Minibinder variants against a Vibrio STAS domain-containing protein

The target, a STAS domain-containing protein from Vibrio: MDIKVYLLPQELTIYEVNEVHQDLLDLIETNELIQLDASQVEELDTAGFQLLIWFSKYSQEVNSIPPLCRSGHVVLEYVRTLNVQNQRLLIGQESVSSAYEY

The starting binder, 84 residues long: MEELYRALRESIREQPRVTRRKVTLPRNGGRIGRRRQELLLGRHVLNYLEEQGIPPEDYAIRLDVEPDKNGNWVITLIVGPLAQ

In silico complex, binder last:
């Protein structure tokens, strides 16, 4: 069973989150297993991070898979700034290192 | 920080209309750059919503942080609906 990788845009901000949200909802409605690739994200704001938290909760609660197959320095900076619960939710213990299995 | 939280509450009251509001905060000696300040403010805002029992998933939030010439941060708070 293959996991579909959704490549996040270079800018994931308040101006992009609604389109990305709809794209992810469309994939969820077709019962796709999805992981996000955040390796190209260069700009992230609070809205972008809120989207990532939403998807992370969905992915772990519904499919029990890591929400990200790849992270990036921008996303990791945001995760480090937030509380420990959000860090565990978004990246898990080893999901960043495992991204190279892809 | 109370000024930012008040601005946030006022912006939420105006939903679903997208709002832009400016708030000025002290810069705390300049050791933290613009990007780190933005990240910390994002954390504070999200924690504030949780403490108030306001569902954070209903609101898309952006914080643009710029220094001013008086040694303060000028924050542009943008709040809009988060797509369902």

The site included target helix residues V17, N18, H21, T46, A47, F49, Q50, W54, E77, Y78, T81 and L82, with loop residues such as I14, Y15, E43 and D45. The binder met it with its second helix, its second and third strands and nearby loops. All structures and binding outcomes here came from computation, not from experiment. Each variant was built on and compared with the reference, the best design up to that point.

The first variant was E38R, in the binder's second helix, where the glutamate only grazed target L44, D45 and Y78. The modelled interface improved. The arginine formed a salt bridge with target E43 and a hydrogen bond to the backbone of target L44, so a positive charge probably suited this acidic patch better than a negative one. This variant became the reference.

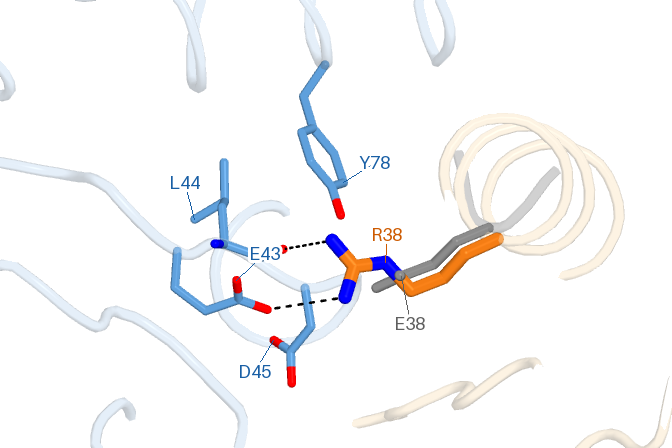
E38R near target E43, L44, D45 and Y78, with the old side chain gray, the new one orange and target residues blue. Only one of the repeated predictions is pictured each time, with dashes for its possible hydrogen bonds; some don't hold up in repeat predictions, and the text doesn't count them.

Q84N shortened the binder's last residue, which lay lightly against target H21. Predicted binding was about the same. The asparagine brushed target N18 instead, trading one marginal contact for another, and the change was not kept.

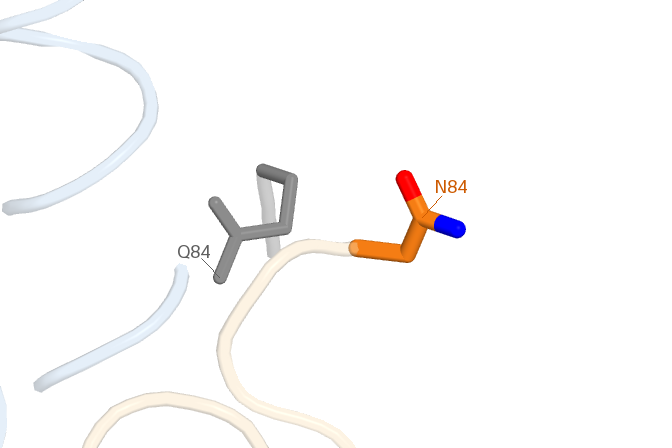
Q84N, with the old binder laid onto the new pose and no target residue close enough to draw.

G42R and E57D came together. Binder G42, in the second helix, just reached target T46, while the loop residue E57 rested on target W54. The result was a large predicted loss, with no reliable placement of the binder. Arginine may have been too bulky for the glycine's spot, but this pair alone could not separate the two changes.

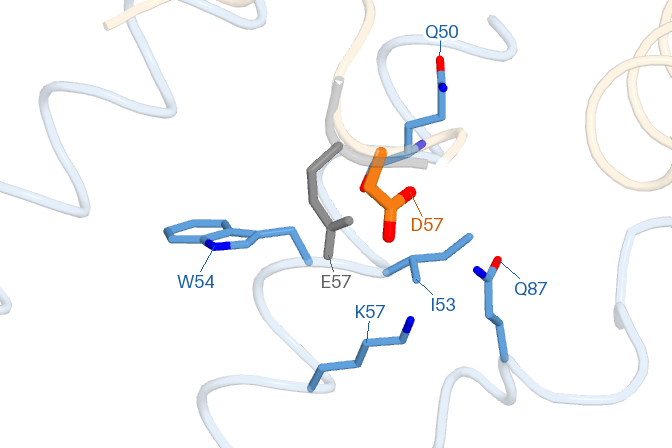
E57D among target Q50, I53, W54, K57 and Q87, with the variant laid onto the earlier design's pose.

Another variant combined A60T and A83H. Binder A60, in the second strand, sat against target I14, and A83, in the final loop, skimmed target H21. The modelled interface deteriorated sharply, and the binder's position became uncertain. Both changes enlarged an alanine, so crowding was plausible, though neither was tested alone.

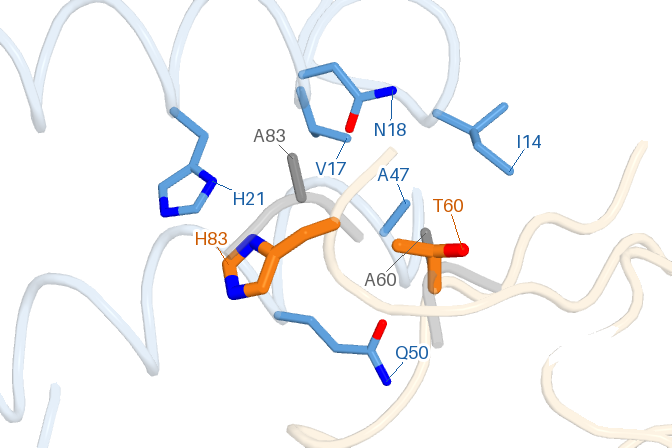
A60T and A83H with target I14, V17, N18, H21, A47 and Q50.

P56V replaced a binder loop proline whose backbone hydrogen-bonded to target Q50. The variant was expected to be a stronger binder. Valine preserved that bond and also nestled against target I53, a hydrophobic contact that likely accounted for the gain. The reference now carried E38R and P56V.

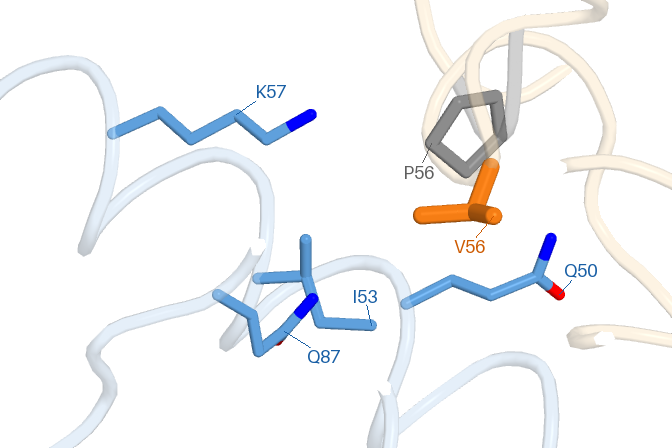
P56V beside target Q50, I53, K57 and Q87.

G42A added a methyl group where the binder's glycine lay just within reach of target T46 and L82. The modelled interaction got weaker. Alanine pressed against target T46, but the added contact did not pay off, which suggested that the helix needed to approach too closely here to leave room for a side chain. Glycine stayed.

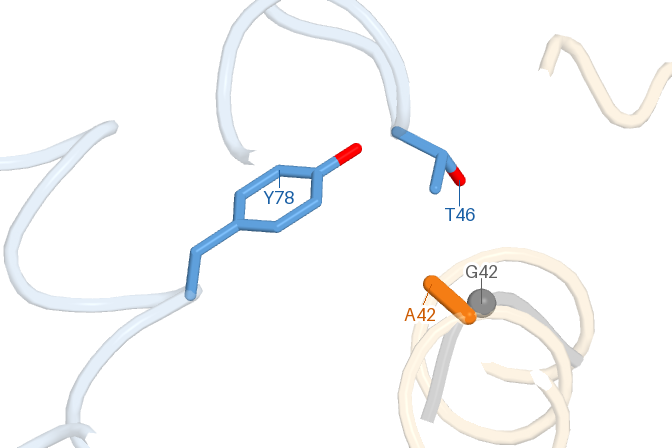
G42A next to target T46 and Y78.

R62Q altered a second-strand arginine that lay across target I14, Y15 and D45 and formed a salt bridge with D45. It was expected to hurt badly, and no dependable bound arrangement emerged. Glutamine is shorter and uncharged, so it probably gave up both the salt bridge and some of the cover over the hydrophobic residues.

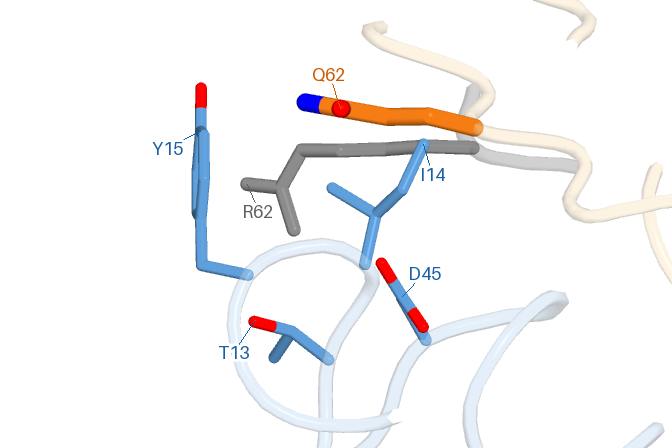
R62Q with target T13, I14, Y15 and D45.

G42H was paired with V56L. The binder's glycine made slight contact with target T46 and L82, while its valine touched target I53 and bonded to Q50 through the backbone. A large predicted loss followed, leaving the binding geometry unresolved. Given the alanine result, crowding by histidine was a reasonable suspect, but the leucine could also have contributed.

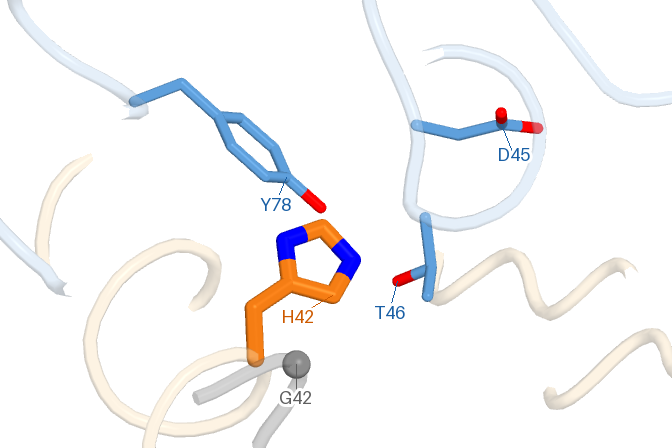
G42H near target D45, T46 and Y78.

L82R changed the leucine in the binder's final loop, which was tucked against target V17, Q50 and L51. The variant was expected to be a much weaker binder and could not be placed with confidence. A charged group was probably a poor fit for this largely hydrophobic spot.

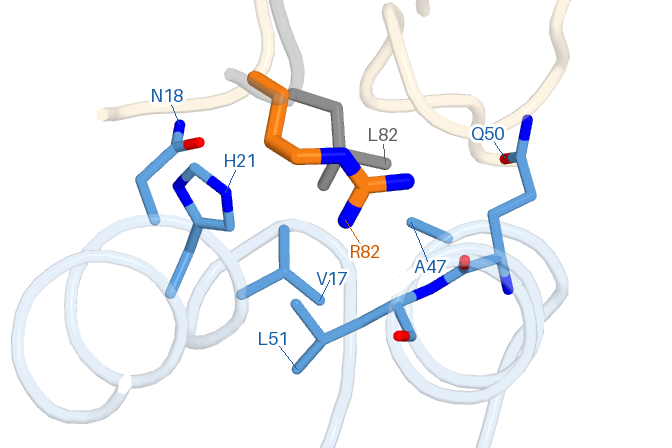
L82R among target V17, N18, H21, A47, Q50 and L51, with the variant laid onto the earlier design's pose.

E57K reversed the charge of the binder glutamate that leaned on target W54 and K57 and formed a salt bridge with that lysine. The modelled interaction got far weaker, with no trustworthy docking. The likely cause was that two positive charges now faced each other where there had been an attractive pair.

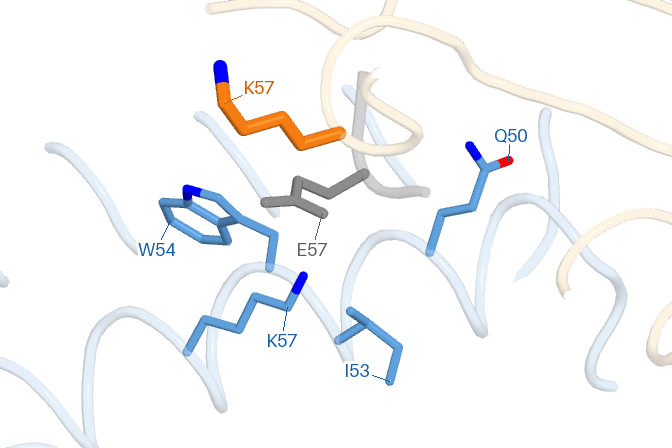
E57K with target Q50, I53, W54 and K57.

L39Y put an aromatic ring in the binder's second helix, in place of a leucine seated against target E77 and Y78. The modelled interface deteriorated greatly, and no convincing complex was obtained. Tyrosine may have been too large and rigid to fit against the target helix.

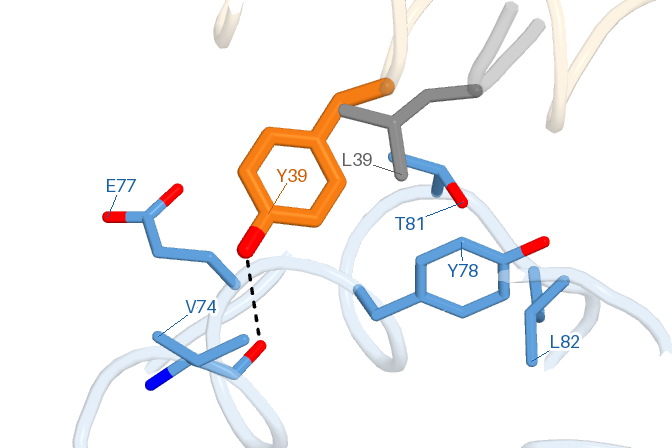
L39Y facing target V74, E77, Y78, T81 and L82.

L49M and L63F were made together. Binder L49, in the second helix, had no lasting contact with the target, and L63, in the second strand, only grazed target T46. The pair gave a predicted gain. Phenylalanine settled against target T46, while methionine just reached target Q50. Elsewhere, binder L39 gained contact with target T81, A60 with A47, and L82 with H21. Binder R38 lost its hydrogen bond to target L44, and binder L82 its contact with Q50. A small reseating of the binder may have helped, but neither change could be credited alone. Both joined the reference.

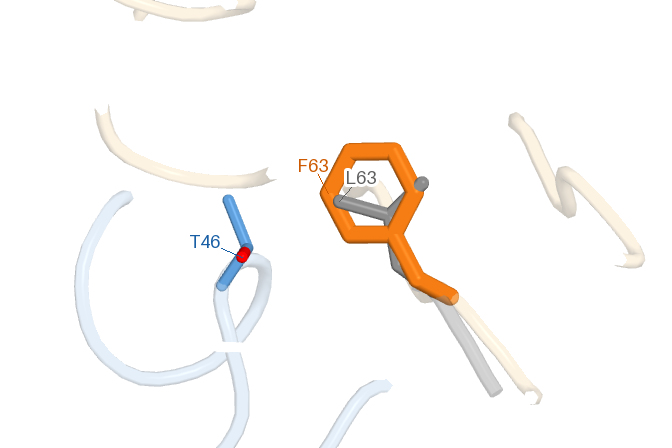
L63F beside target T46.

The next variant carried N47D and I78L. Binder N47, in the second helix, brushed target V84 and Q85, and I78, in the third strand, rested on target I14. Predicted binding was essentially unchanged. Aspartate formed a salt bridge with target R88 and binder E50 gained a hydrogen bond to target N86, but leucine only skimmed target I14 and Y15. The polar gains and looser packing may have cancelled, and neither change was kept.

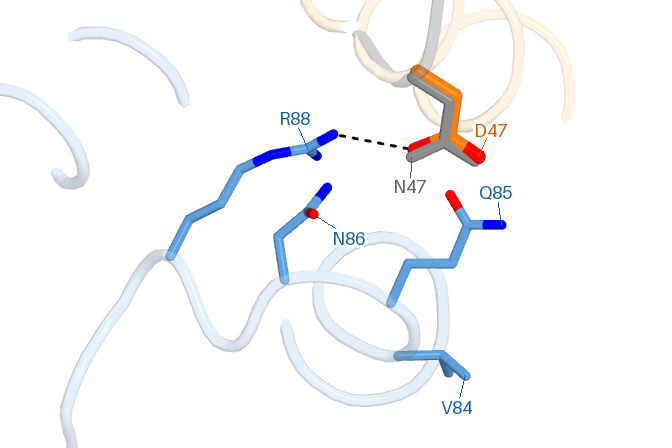
N47D near target V84, Q85, N86 and R88.

R43K exchanged one basic residue for another in the binder's second helix, where the arginine lay against target L82. The modelled interface held level. Lysine touched target T81 and L82, suggesting that either long side chain could cover this patch. The reference retained arginine.

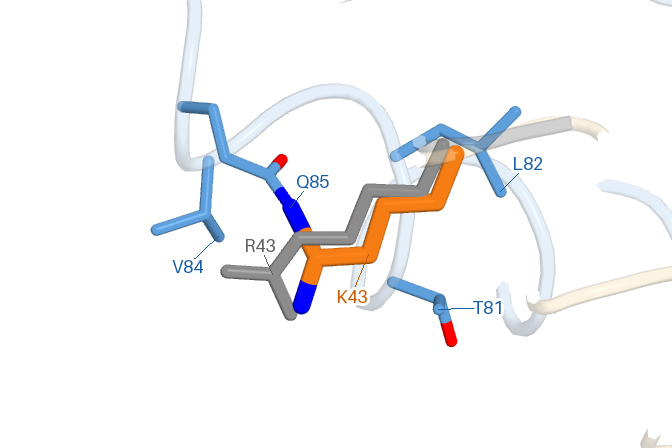
R43K with target T81, L82, V84 and Q85.

E50V removed a second-helix glutamate that hydrogen-bonded to target Q87. It was expected neither to help nor to hurt. Valine made only glancing contact with target N86 and L89, so the lost bond, probably exposed to water, seemed to have been worth little. The change was not adopted.

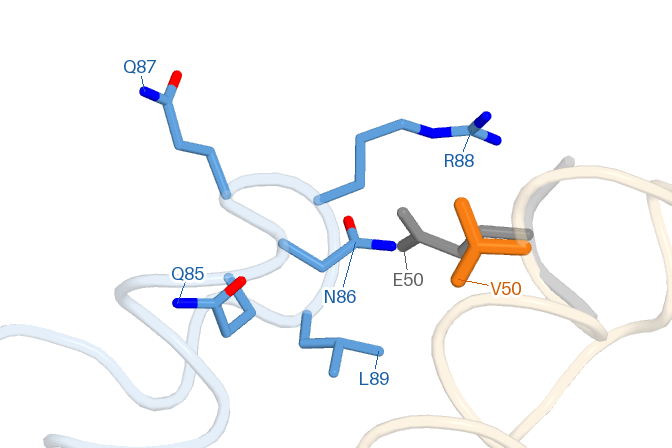
E50V alongside target Q85, N86, Q87, R88 and L89.

E57D was then made alone, shortening the binder glutamate that touched target W54 and paired with target K57. The modelled interaction stayed about as strong. Aspartate kept the salt bridge and lay against both residues, and binder V56 picked up contact with target Q87. Charge apparently mattered more than length. This also pointed to G42R as the source of the earlier paired loss, although the reference had changed since. Glutamate remained.

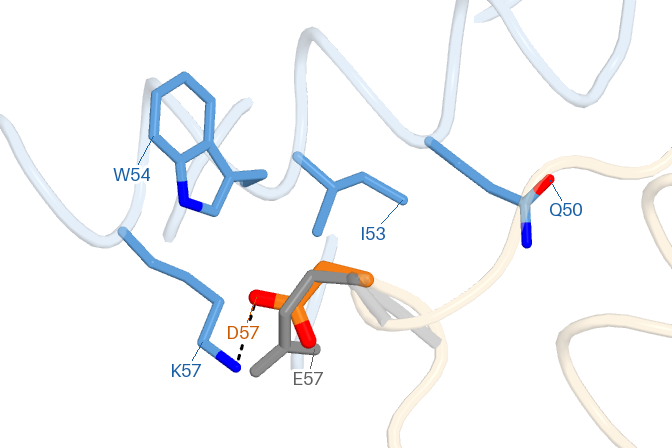
E57D with target Q50, I53, W54 and K57.

V56F enlarged the binder's loop valine, which contacted target I53 and made a backbone hydrogen bond to target Q50. The outcome was a large predicted loss. Phenylalanine kept both interactions, and binder I61 gained contact with target T46. However, binder E57 left target W54, A60 left A47, and P81 lost its backbone hydrogen bond to N18. The ring probably shifted the binder enough to loosen other parts of the interface.

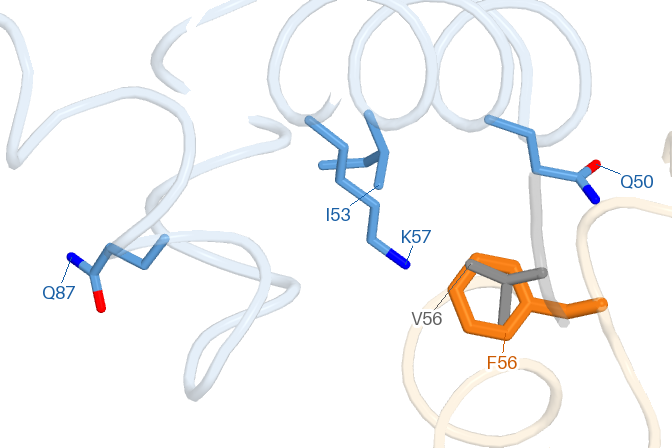
V56F beside target Q50, I53, K57 and Q87.

L46V trimmed a second-helix leucine that sat against target T46, F49 and Q50. The variant was expected to bind about as well as the reference. Valine touched target L82 instead, and binder V56 closed onto target Q50, which may have made up for the lost contacts. Leucine was retained.

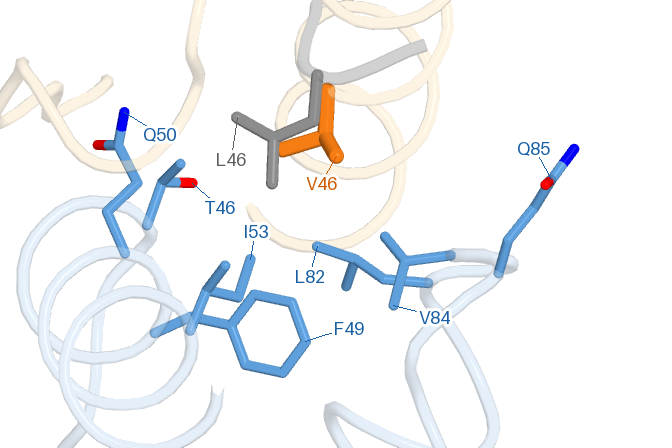
L46V among target T46, F49, Q50, I53, L82, V84 and Q85.

R38N replaced the binder arginine introduced earlier, which by now only grazed target T46. The modelled interface was little changed. Asparagine had no persistent target contact, but the salt bridge to target E43 was already absent from the reference, so there was probably little to lose. Arginine stayed.

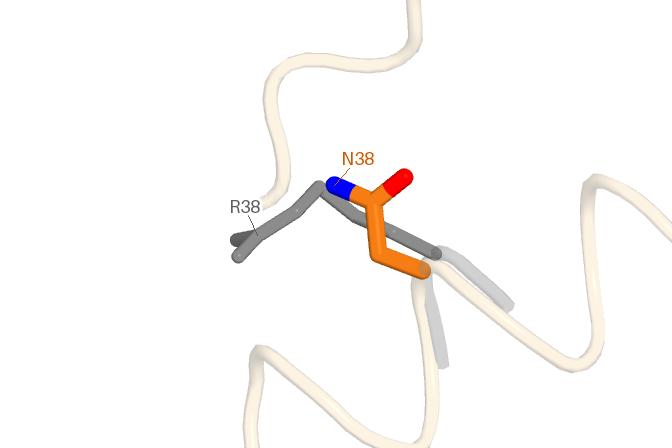
R38N, with no target residue close enough to draw.

The best design overall carried E38R, L49M, P56V and L63F. Its modelled interface was confident, and it was expected to be a much stronger binder than the starting design.

Its sequence: MEELYRALRESIREQPRVTRRKVTLPRNGGRIGRRRQRLLLGRHVLNYMEEQGIPVEDYAIRFDVEPDKNGNWVITLIVGPLAQ

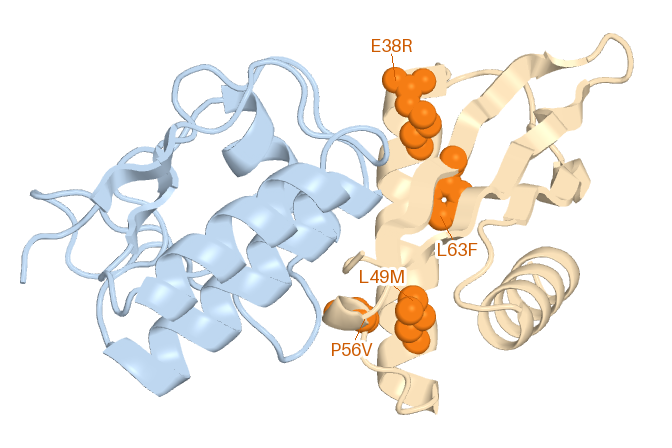
The final complex, with the target pale blue, the binder pale orange and side chains that differ from the start as orange spheres.

The predictions favored a binder whose backbone hydrogen-bonded to target A47, Q50 and N18, supported by well-fitting hydrophobic side chains. On the binder, that meant valine at 56 against target I53, leucine at 82 against V17 and L51, and leucine at 39 against E77, Y78 and T81. Phenylalanine at 63, against target T46, was favored in combination with methionine at 49. The preferred charges were arginine at binder 62, facing target D45, and an acid at binder 57, facing target K57. Binder R35 also paired with target E77 but was never varied.

Binder positions 43, 46, 50 and 84 tolerated the substitutions tried, as did 38 once its early salt bridge had gone. The predictions favored keeping glycine at 42, and avoiding the aromatic residues tried at 39 and 56, arginine at 82, lysine at 57, glutamine at 62 and the joint enlargement of the alanines at 60 and 83.